# Designing a minibinder against a DUF2989 domain, mutation by mutation

The most distinctive residue of this site is the target's only cysteine, set in a helix between a tyrosine and, one turn on, a glutamine. Around it lie greasy patches, with acidic residues at the edges. The target is a DUF2989 domain-containing protein from Gammaproteobacteria, and the binder is a 63-residue minibinder. No binding was measured: the structures and the effects described here are all outputs of a prediction model.

Target sequence: QERIVAELKQSNSPQALYCLWSQIGDHAARRAFLQLEGKPELETAEMQYALATFYTDRDKPKTIELLHKTLELSNGQPVNIEILKALASNYHALHDKEHAYLWAMIGKEFGVSVASTTEMKRLYGFSQEKFAALDDTASTIAKTIRNGSYTKTTLPKPNEG

Starting binder sequence: MSREFRRFLRRFRRHLRRNPPDSLEEFLRQFFEARRRVFSITSDPAERRAYFQAIFRALLEFR

In silico complex, binder last:
């Protein structure tokens, strides 16, 4: 174990810093890793997801931002359905009903279990037209995720409320 | 330790026997790949930390 710790400390890679921080409790590695936030070294799906998992219980808007970034950086690789579930869950926790529903329906396209249509109507209370529009949007977004073209700009604009 | 994680860890150790990490880069690649699977096994933060440690220790045995 001490040999691998020495190797990790010599690496300086974001992966090594995260490993030192998360598995060894190295405080300097934590500071160094977080100082890379926003820099090219962390601009991979893997590192953005690691950041999202750090922020999950600390900052839900930040977590959502990082999860979107993770999807954008995945570039058509097999989607990690935990990202889709986490997006729905984080939007739900922020009381963003439209995005919570939207991401639940996107997750359904990838095999995530969802409530029945009747229960969804009760939980979200949208008009029939809004449900239909969000369902169409979810289908479109699911296609962009599958073909590697997802960007956050494909999301519907925030509603008035 | 959950039954699902014990099964995963057994398969992971079998994989490591066949594909031991021969560099730090491969060690880290395998760690993060395995780590991703823990999120689908449990949502409990304490279980996640324990399972990440078990994965890390398994990799140490084969490095």
């Amino acid at each position: 174990q001490e040999r691998i710790v020495a190797e990790l400390k010599q690496s300086n890679s974001p992966q090594a810093l995260y490993c030192l921080w998360s598995q060894i409790g190295d405080h300097a590695a934590r500071r160094a890793f977080l100082q890379l936030e926003g820099k090219p070294e962390l601009e991979t799906a893997e590192m953005q997801y690691a950041l999202a998992t750090f922020y999950t219980d600390r900052d839900k808007p930040k977590t959502i931002e990082l999860l979107h970034k993770t999807l954008e950086l995945s570039n058509g690789q097999p989607v990690n359905i935990e990202i889709l579930k986490a997006l729905a869950s984080n939007y739900h926790a922020l009381h963003d009903k439209e995005h919570a529903y939207l991401w639940a329906m996107i997750g359904k396209e990838f095999g995530v279990s969802v409530a029945s249509t009747t229960e969804m109507k009760r939980l979200y209370g949208f008009s029939q037209e809004k449900f239909a529009a969000l369902d169409d949007t979810a289908s479109t977004i699911a296609k962009t995720i599958r073909n590697g073209s997802y960007t956050k700009t494909t999301l519907p604009k925030p509603n008035e409320g | 330790m959950s039954r699902e994680f014990r099964r995963f860890l057994r398969r992971f150790r079998r994989h490591l026997r066949r594909n031991p990490p021969d560099s730090l880069e491969e060690f880290l690649r395998q760690f993060f790949e395995a780590r991703r699977r823990v999120f689908s096994i449990t949502s409990d933060p304490a279980e996640r930390r324990a399972y990440f440690q078990a994965i890390f220790r398994a990799l140490l045995e084969f490095r």

The cysteine is C19, its neighbours Y18 and Q23. In the starting model, the binder's helix 2 lays L24, F27, L28, F31, F32, R35 and F39 along the target, while helix 3 adds F56 and L60. R63, at the binder's tail, forms a salt bridge with the target's E7 but also sits near its R3, a like charge. Each candidate below is compared with the working design, the best so far.

1. Is the L28F, F31L, F39Y, L60K variant predicted to strengthen or weaken binding to the target? On helix 2, L28 touches the target's L8, Q15, A16 and C19, F31 touches C19 and Q23, and F39 rests on Y49. On helix 3, L60 covers Q1 and I4.

Prediction: weaken it, by a large margin. The model settles on no reliable pose, so there are no new contacts to read. Lysine puts a charge where leucine met greasy I4, which may hurt, but four mutations came together and none can be singled out. The working design is unchanged.

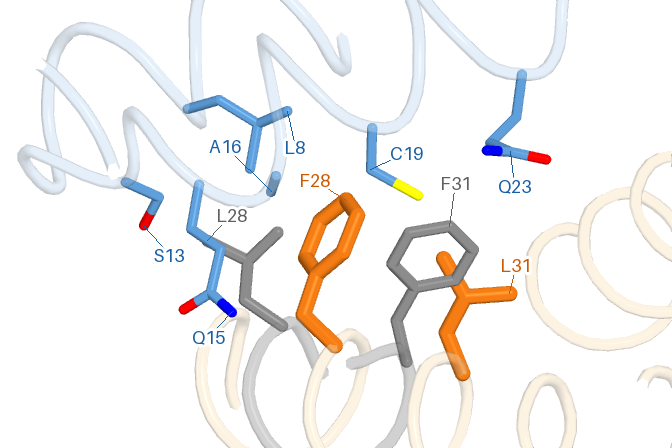
Close-up of L28F and F31L near the target's L8, S13, Q15, A16, C19 and Q23, with old side chains gray, new ones orange and target residues blue. Here and below, any dashes link polar atoms that lie close in one sampled model; the description keeps to bonds found in a majority of the models.

2. Following F27V, how does the binder compare with the working design in its binding to the target? F27, on helix 2, lies against the target's I4.

Prediction: it binds worse. V27 has no lasting contact with the target, and F56 on helix 3 loses its touch on I24. Valine is much smaller than phenylalanine, so it probably falls short of I4. F27 stays.

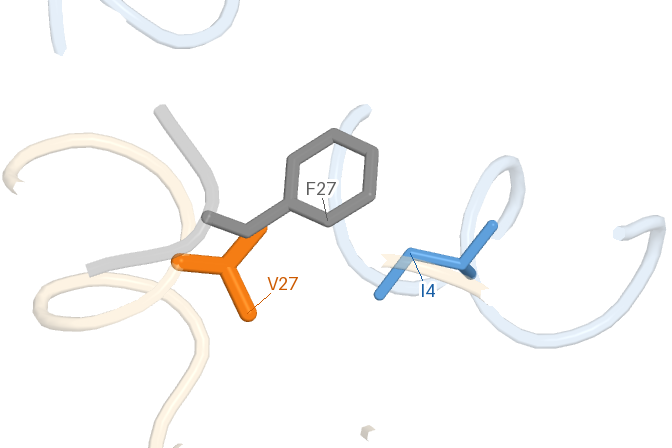
Close-up of F27V beside the target's I4.

3. Does L60M do anything to binding at all? L60, near the end of helix 3, covers the target's Q1 and I4.

Prediction: yes, it strengthens it. M60 touches the same two residues, so its own contacts don't explain the gain. Elsewhere, F56 now reaches L8 and the backbone of Q53 hydrogen-bonds to Q23, while L28 lets go of L8. M60 joins the working design.

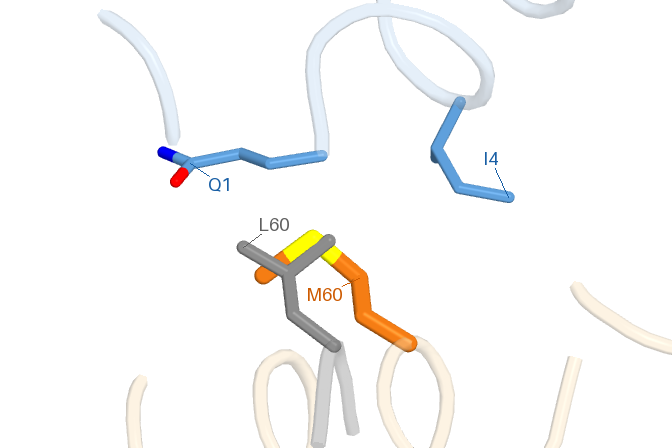
Close-up of L60M beside the target's Q1 and I4.

4. Is the F32T, F39G, F52Y, M60F variant predicted to strengthen or weaken binding? F32, on helix 2, is the busiest of the four, touching the target's Q15, Y18, C19, E46 and M47. F39 meets Y49 and E82, F52 on helix 3 only grazes Q23, and M60 covers Q1 and I4.

Prediction: weaken it, by a large margin. Again the model finds no pose it trusts. Threonine and glycine are far smaller than the phenylalanines they replace, a likely loss of greasy surface, though the mutations can't be separated. The working design stands.

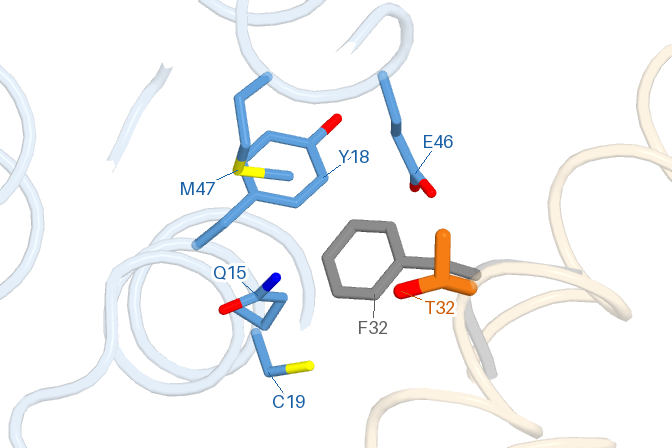
Close-up of F32T near the target's Q15, Y18, C19, E46 and M47.

5. Following F32M, how does the binder compare with the working design? This candidate changes F32 alone, with the same five target neighbours.

Prediction: it binds far worse. M32 keeps Q15, E46 and M47 but loses Y18 and C19. F39 also drops E82, while L28 regains L8. The likely cost is the aromatic surface that had been lying against Y18. F32 stays for now.

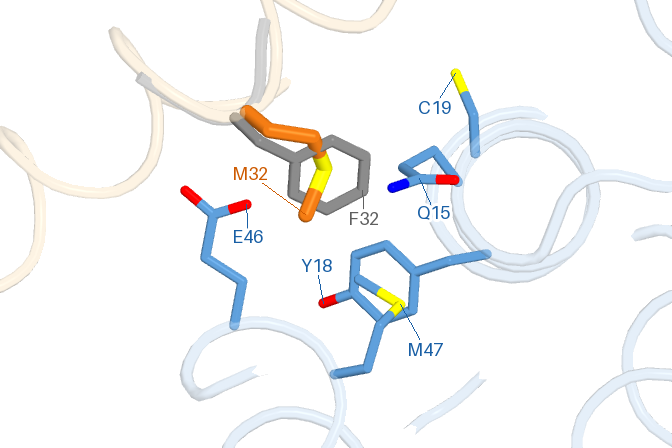
Close-up of F32M near the target's Q15, Y18, C19, E46 and M47.

6. Does the combination F31W, F32M, F56Y, R63S do anything to binding? F31 touches the target's C19 and Q23, and F32 has the contacts just described. F56, on helix 3, meets L8, C19, Q23 and I24. R63 touches I4, pairs with E7, and its backbone hydrogen-bonds to R3 despite the like charges.

Prediction: yes, it strengthens it. W31 adds Y18 to its contacts and hydrogen-bonds to Q23, as does R35. M32 keeps only E46 and M47, Y56 gives up L8, and S63 still touches I4, with a backbone-to-backbone hydrogen bond to Q1. The Q23 backbone bond passes from Q53 to F52. Tryptophan is larger than phenylalanine and can hydrogen-bond through its side chain, which may make up for what M32 gives up. The credit still belongs to the group, and all four mutations are carried forward.

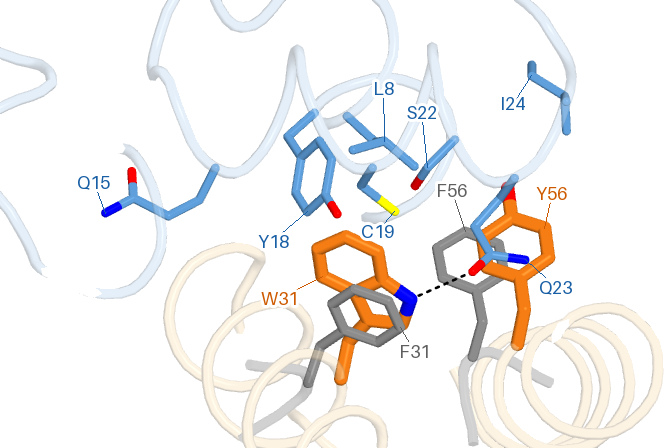
Close-up of F56Y and F31W near the target's L8, Q15, Y18, C19, S22, Q23 and I24.

7. Is the M32Q, R48Q, Y56L, E61Q variant predicted to strengthen or weaken binding? M32 touches the target's E46 and M47, and R48, on helix 3, forms a salt bridge with E82. Y56 meets C19, Q23 and I24, and E61 just grazes Q1.

Prediction: weaken it, by a large margin. Q32 touches only Q15, Q48 merely grazes E82, L56 keeps only Q23, and Q61 touches nothing steadily. W31 and R35 both lose their hydrogen bonds to Q23, and F39 trades Y49 for N80. Neutral glutamine cannot form arginine's salt bridge, one plausible cost among several. All four mutations are dropped.

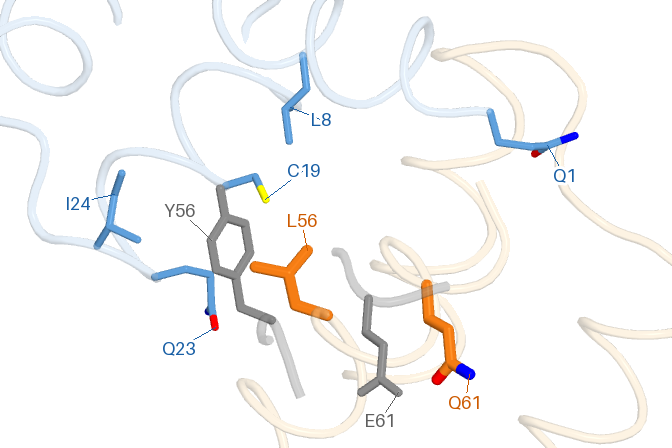
Close-up of Y56L and E61Q near the target's Q1, L8, C19, Q23 and I24.

8. Following D22S, M32F, F39E and Y56F, how does the binder compare with the working design? The backbone of D22, in the loop before helix 2, hydrogen-bonds to the target's R3. M32 touches E46 and M47, F39 rests on Y49, and Y56 meets C19, Q23 and I24.

Prediction: it binds comparably. F32 regains Q15 and Y18, E39 hydrogen-bonds to Y49 and touches E82, and F56 keeps all three of its contacts. L28 regains L8. Against that, S22 loses R3, while W31, R35 and the backbone of F52 lose their hydrogen bonds to Q23. Greasy and polar changes may simply offset each other. None of the four is adopted.

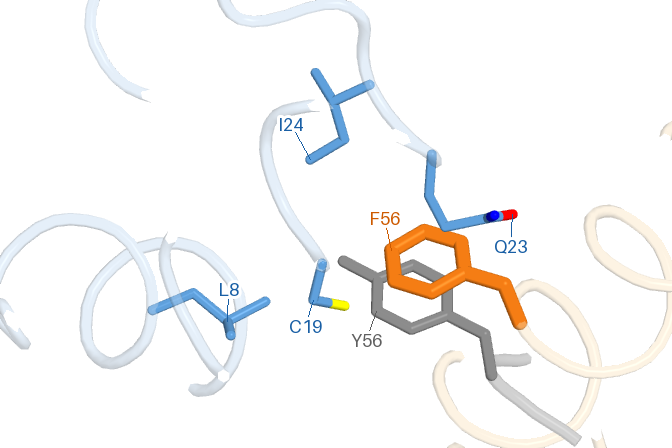
Close-up of Y56F near the target's L8, C19, Q23 and I24.

9. Does F27L do anything to binding at all? F27 still lies against the target's I4.

Prediction: not really, it's neutral. L27 holds on to I4, and L24 now touches it too, while S63 lets go. Leucine is larger than the valine tried earlier, which may be why it still reaches. The working design keeps F27.

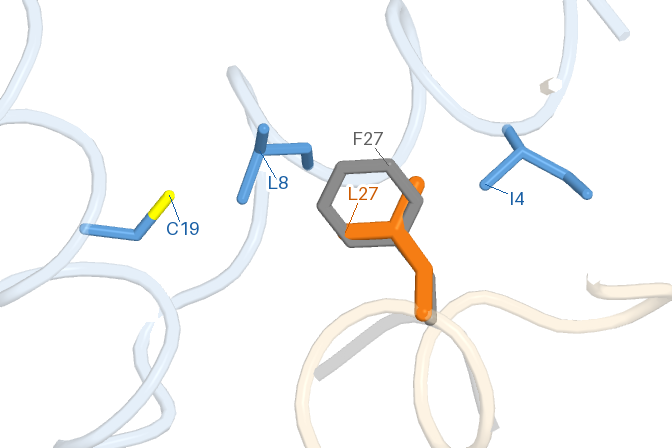
Close-up of F27L near the target's I4, L8 and C19.

10. Is the W31M, M32Y, Y56Q, S63N variant predicted to strengthen or weaken binding? W31 touches the target's Y18, C19 and Q23 and hydrogen-bonds to Q23. M32 meets E46 and M47, Y56 meets C19, Q23 and I24, and S63 touches I4 and bonds to Q1 through its backbone.

Prediction: weaken it, by a large margin. No dependable pose emerges. Two aromatic side chains near C19 disappear together, a likely handicap, but the blame can't be divided. The working design stays put.

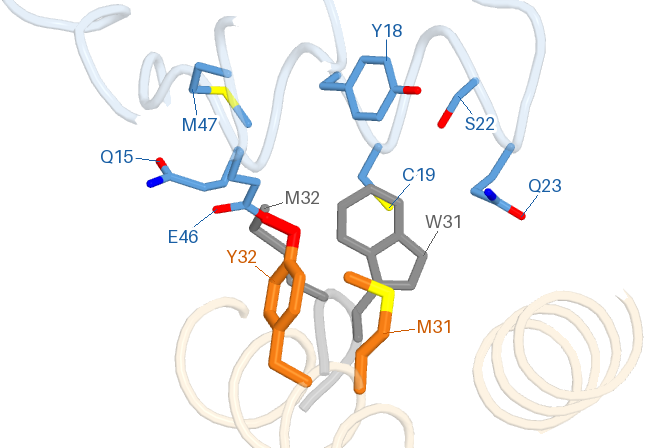
Close-up of M32Y and W31M near the target's Q15, Y18, C19, S22, Q23, E46 and M47.

11. Following P21L, L24F, R35M and F52L, how does the binder compare with the working design? P21 grazes the target's I4, and L24 covers E7 and L8. R35 lies on Y18 and hydrogen-bonds to Y18 and Q23, and the backbone of F52 bonds to Q23.

Prediction: it binds worse. F24 adds S11 and M35 adds M47, but L21 touches nothing steadily and L52 only grazes Y18 and Q23. W31 loses its hydrogen bond, L28 loses C19, and R48 loses its salt bridge, though S43 now bonds to E82. Methionine cannot replace arginine's charged hydrogen bonds, a possible contributor. None of these mutations is kept.

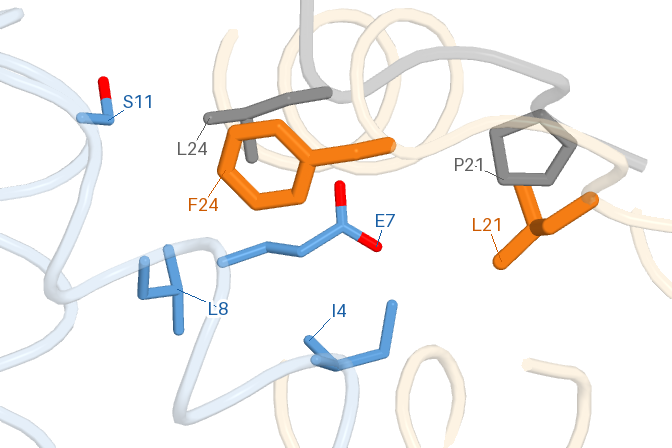
Close-up of L24F and P21L near the target's I4, E7, L8 and S11.

12. Does Q53L do anything to binding at all? Q53, on helix 3, only grazes the target's Q23.

Prediction: not really, it's neutral. L53 grazes Q23 in the same way. With so little contact, the side chain's polarity probably matters little here. Q53 remains.

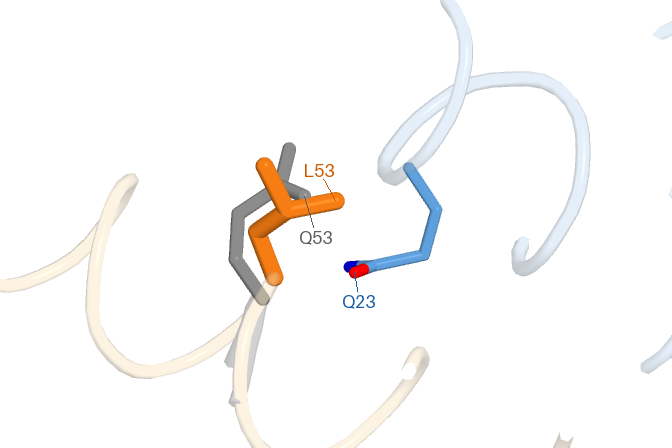
Close-up of Q53L beside the target's Q23.

13. Is the E4R, W31F, Y56F, R57E variant predicted to strengthen or weaken binding? E4 and R57 touch nothing on the target. W31 and Y56 have the contacts already described around C19 and Q23.

Prediction: weaken it, by a large margin. F31 keeps C19 and Q23 but loses Y18 and the hydrogen bond, which phenylalanine's side chain cannot make. F56 gains L8. R35 loses its bond to Q23 and R36 its salt bridge with E46. The loss at 31 is a reasonable suspect, not a proven one. W31 and the rest stay.

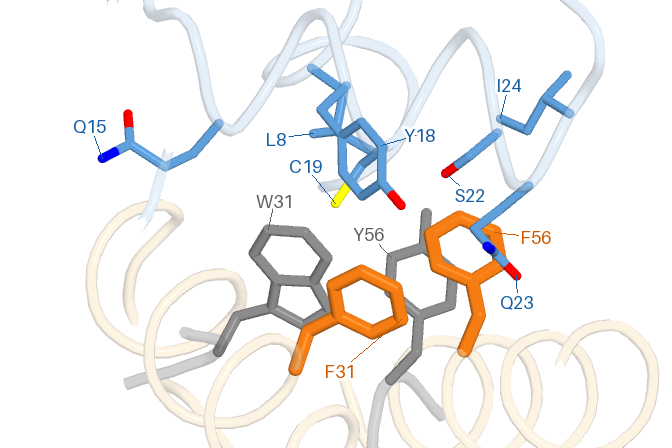
Close-up of Y56F and W31F near the target's L8, Q15, Y18, C19, S22, Q23 and I24.

14. Following L24K, F27V, W31F and S43Y, how does the binder compare with the working design? L24 covers the target's E7 and L8, F27 lies on I4, W31 sits at Y18, C19 and Q23, and S43, in the loop after helix 2, touches nothing.

Prediction: it binds far worse. The model offers no trustworthy pose. Small V27 may again fall short of I4, but the other changes are tangled up with it. The working design is unchanged.

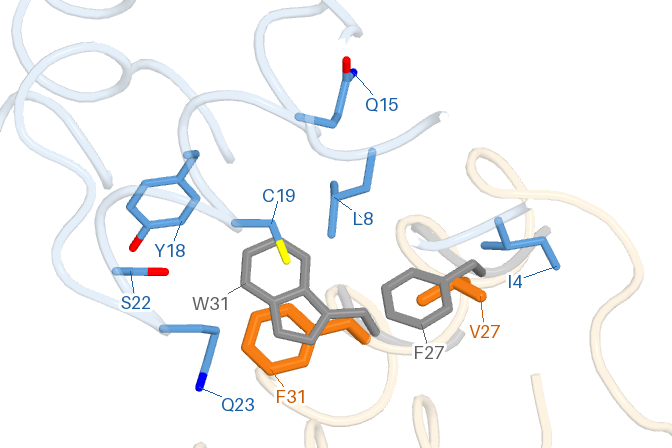
Close-up of W31F and F27V, with the variant laid onto the earlier design's pose, near the target's I4, L8, Q15, Y18, C19, S22 and Q23.

15. Does W31I do anything to binding at all? This candidate changes W31 alone, with its contacts to the target's Y18, C19 and Q23 and its hydrogen bond to Q23.

Prediction: yes, it weakens it, by a large margin. The binder shifts on the target, and I31 ends up against L20 instead. L28 loses Q15 and C19, while R35 and F52 move onto C19. Isoleucine is smaller, with no ring and no side-chain hydrogen bond, so it probably cannot anchor the original pose. W31 stays.

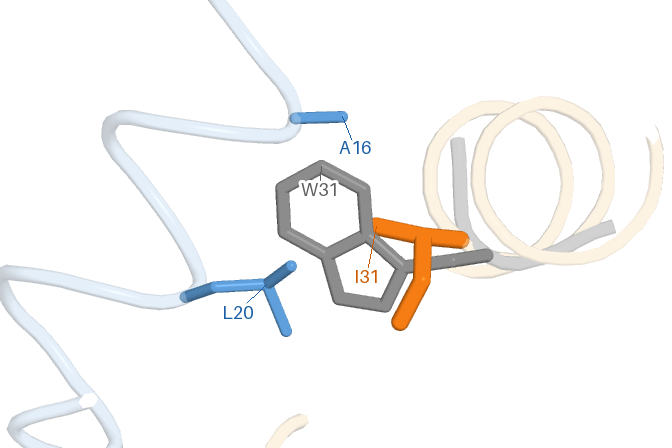
Close-up of W31I, with the old binder laid onto the new pose, near the target's A16 and L20.

16. Is the F39E variant predicted to strengthen or weaken binding? F39, toward the end of helix 2, rests on the target's Y49.

Prediction: strengthen it. E39 still touches Y49, so the contacts alone don't explain the gain. A charged side chain may suit this polar edge better than a greasy one. E39 joins the working design.

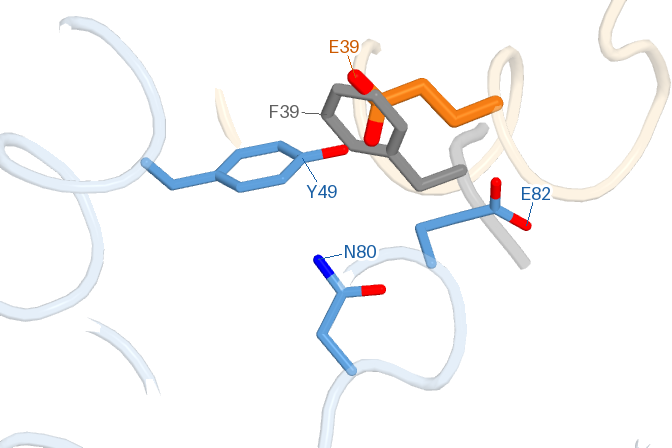
Close-up of F39E near the target's Y49, N80 and E82.

This last working design is the best overall, predicted to bind far better than the start. It carries F31W, F32M, F39E, F56Y, L60M and R63S.

Final binder sequence: MSREFRRFLRRFRRHLRRNPPDSLEEFLRQWMEARRRVESITSDPAERRAYFQAIYRALMEFS

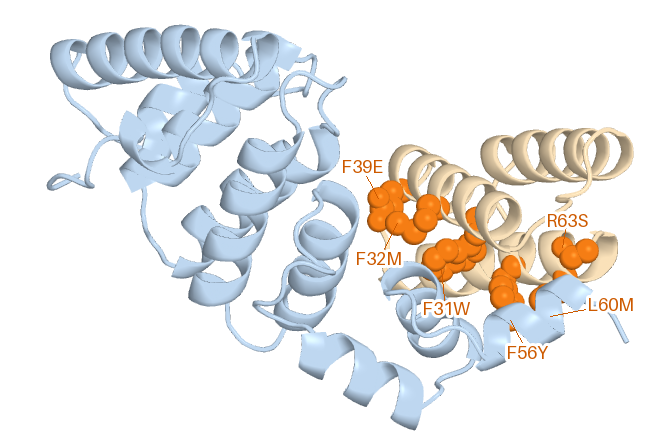
The whole final complex, with the target pale blue, the binder pale orange and the side chains that differ from the start shown as orange spheres.

What does this target want from a binder? The predictions favor a broad aromatic at position 31, against Y18, C19 and Q23. Tryptophan serves there, and isoleucine alone costs a great deal. Position 27 needs a greasy side chain large enough to reach I4: phenylalanine and leucine do equally well, valine does not. Position 60 favors methionine over leucine, and position 39 favors glutamate over phenylalanine beside Y49.

Position 32 depends on its surroundings. Methionine is costly beside F31 but acceptable in the group that brought W31. At 56, tyrosine and phenylalanine both appear in candidates that hold up, while leucine and glutamine appear only in failing groups. Position 53 tolerates either glutamine or leucine.

Other lessons are softer, because the mutations came in groups. It seems prudent to keep leucine at 24 and 28, and arginine at 35 and 48, where it can bond to Y18 and Q23 and pair with E82. What the predictions most clearly advise against is a side chain too small for I4 at 27, or one without an aromatic ring at 31.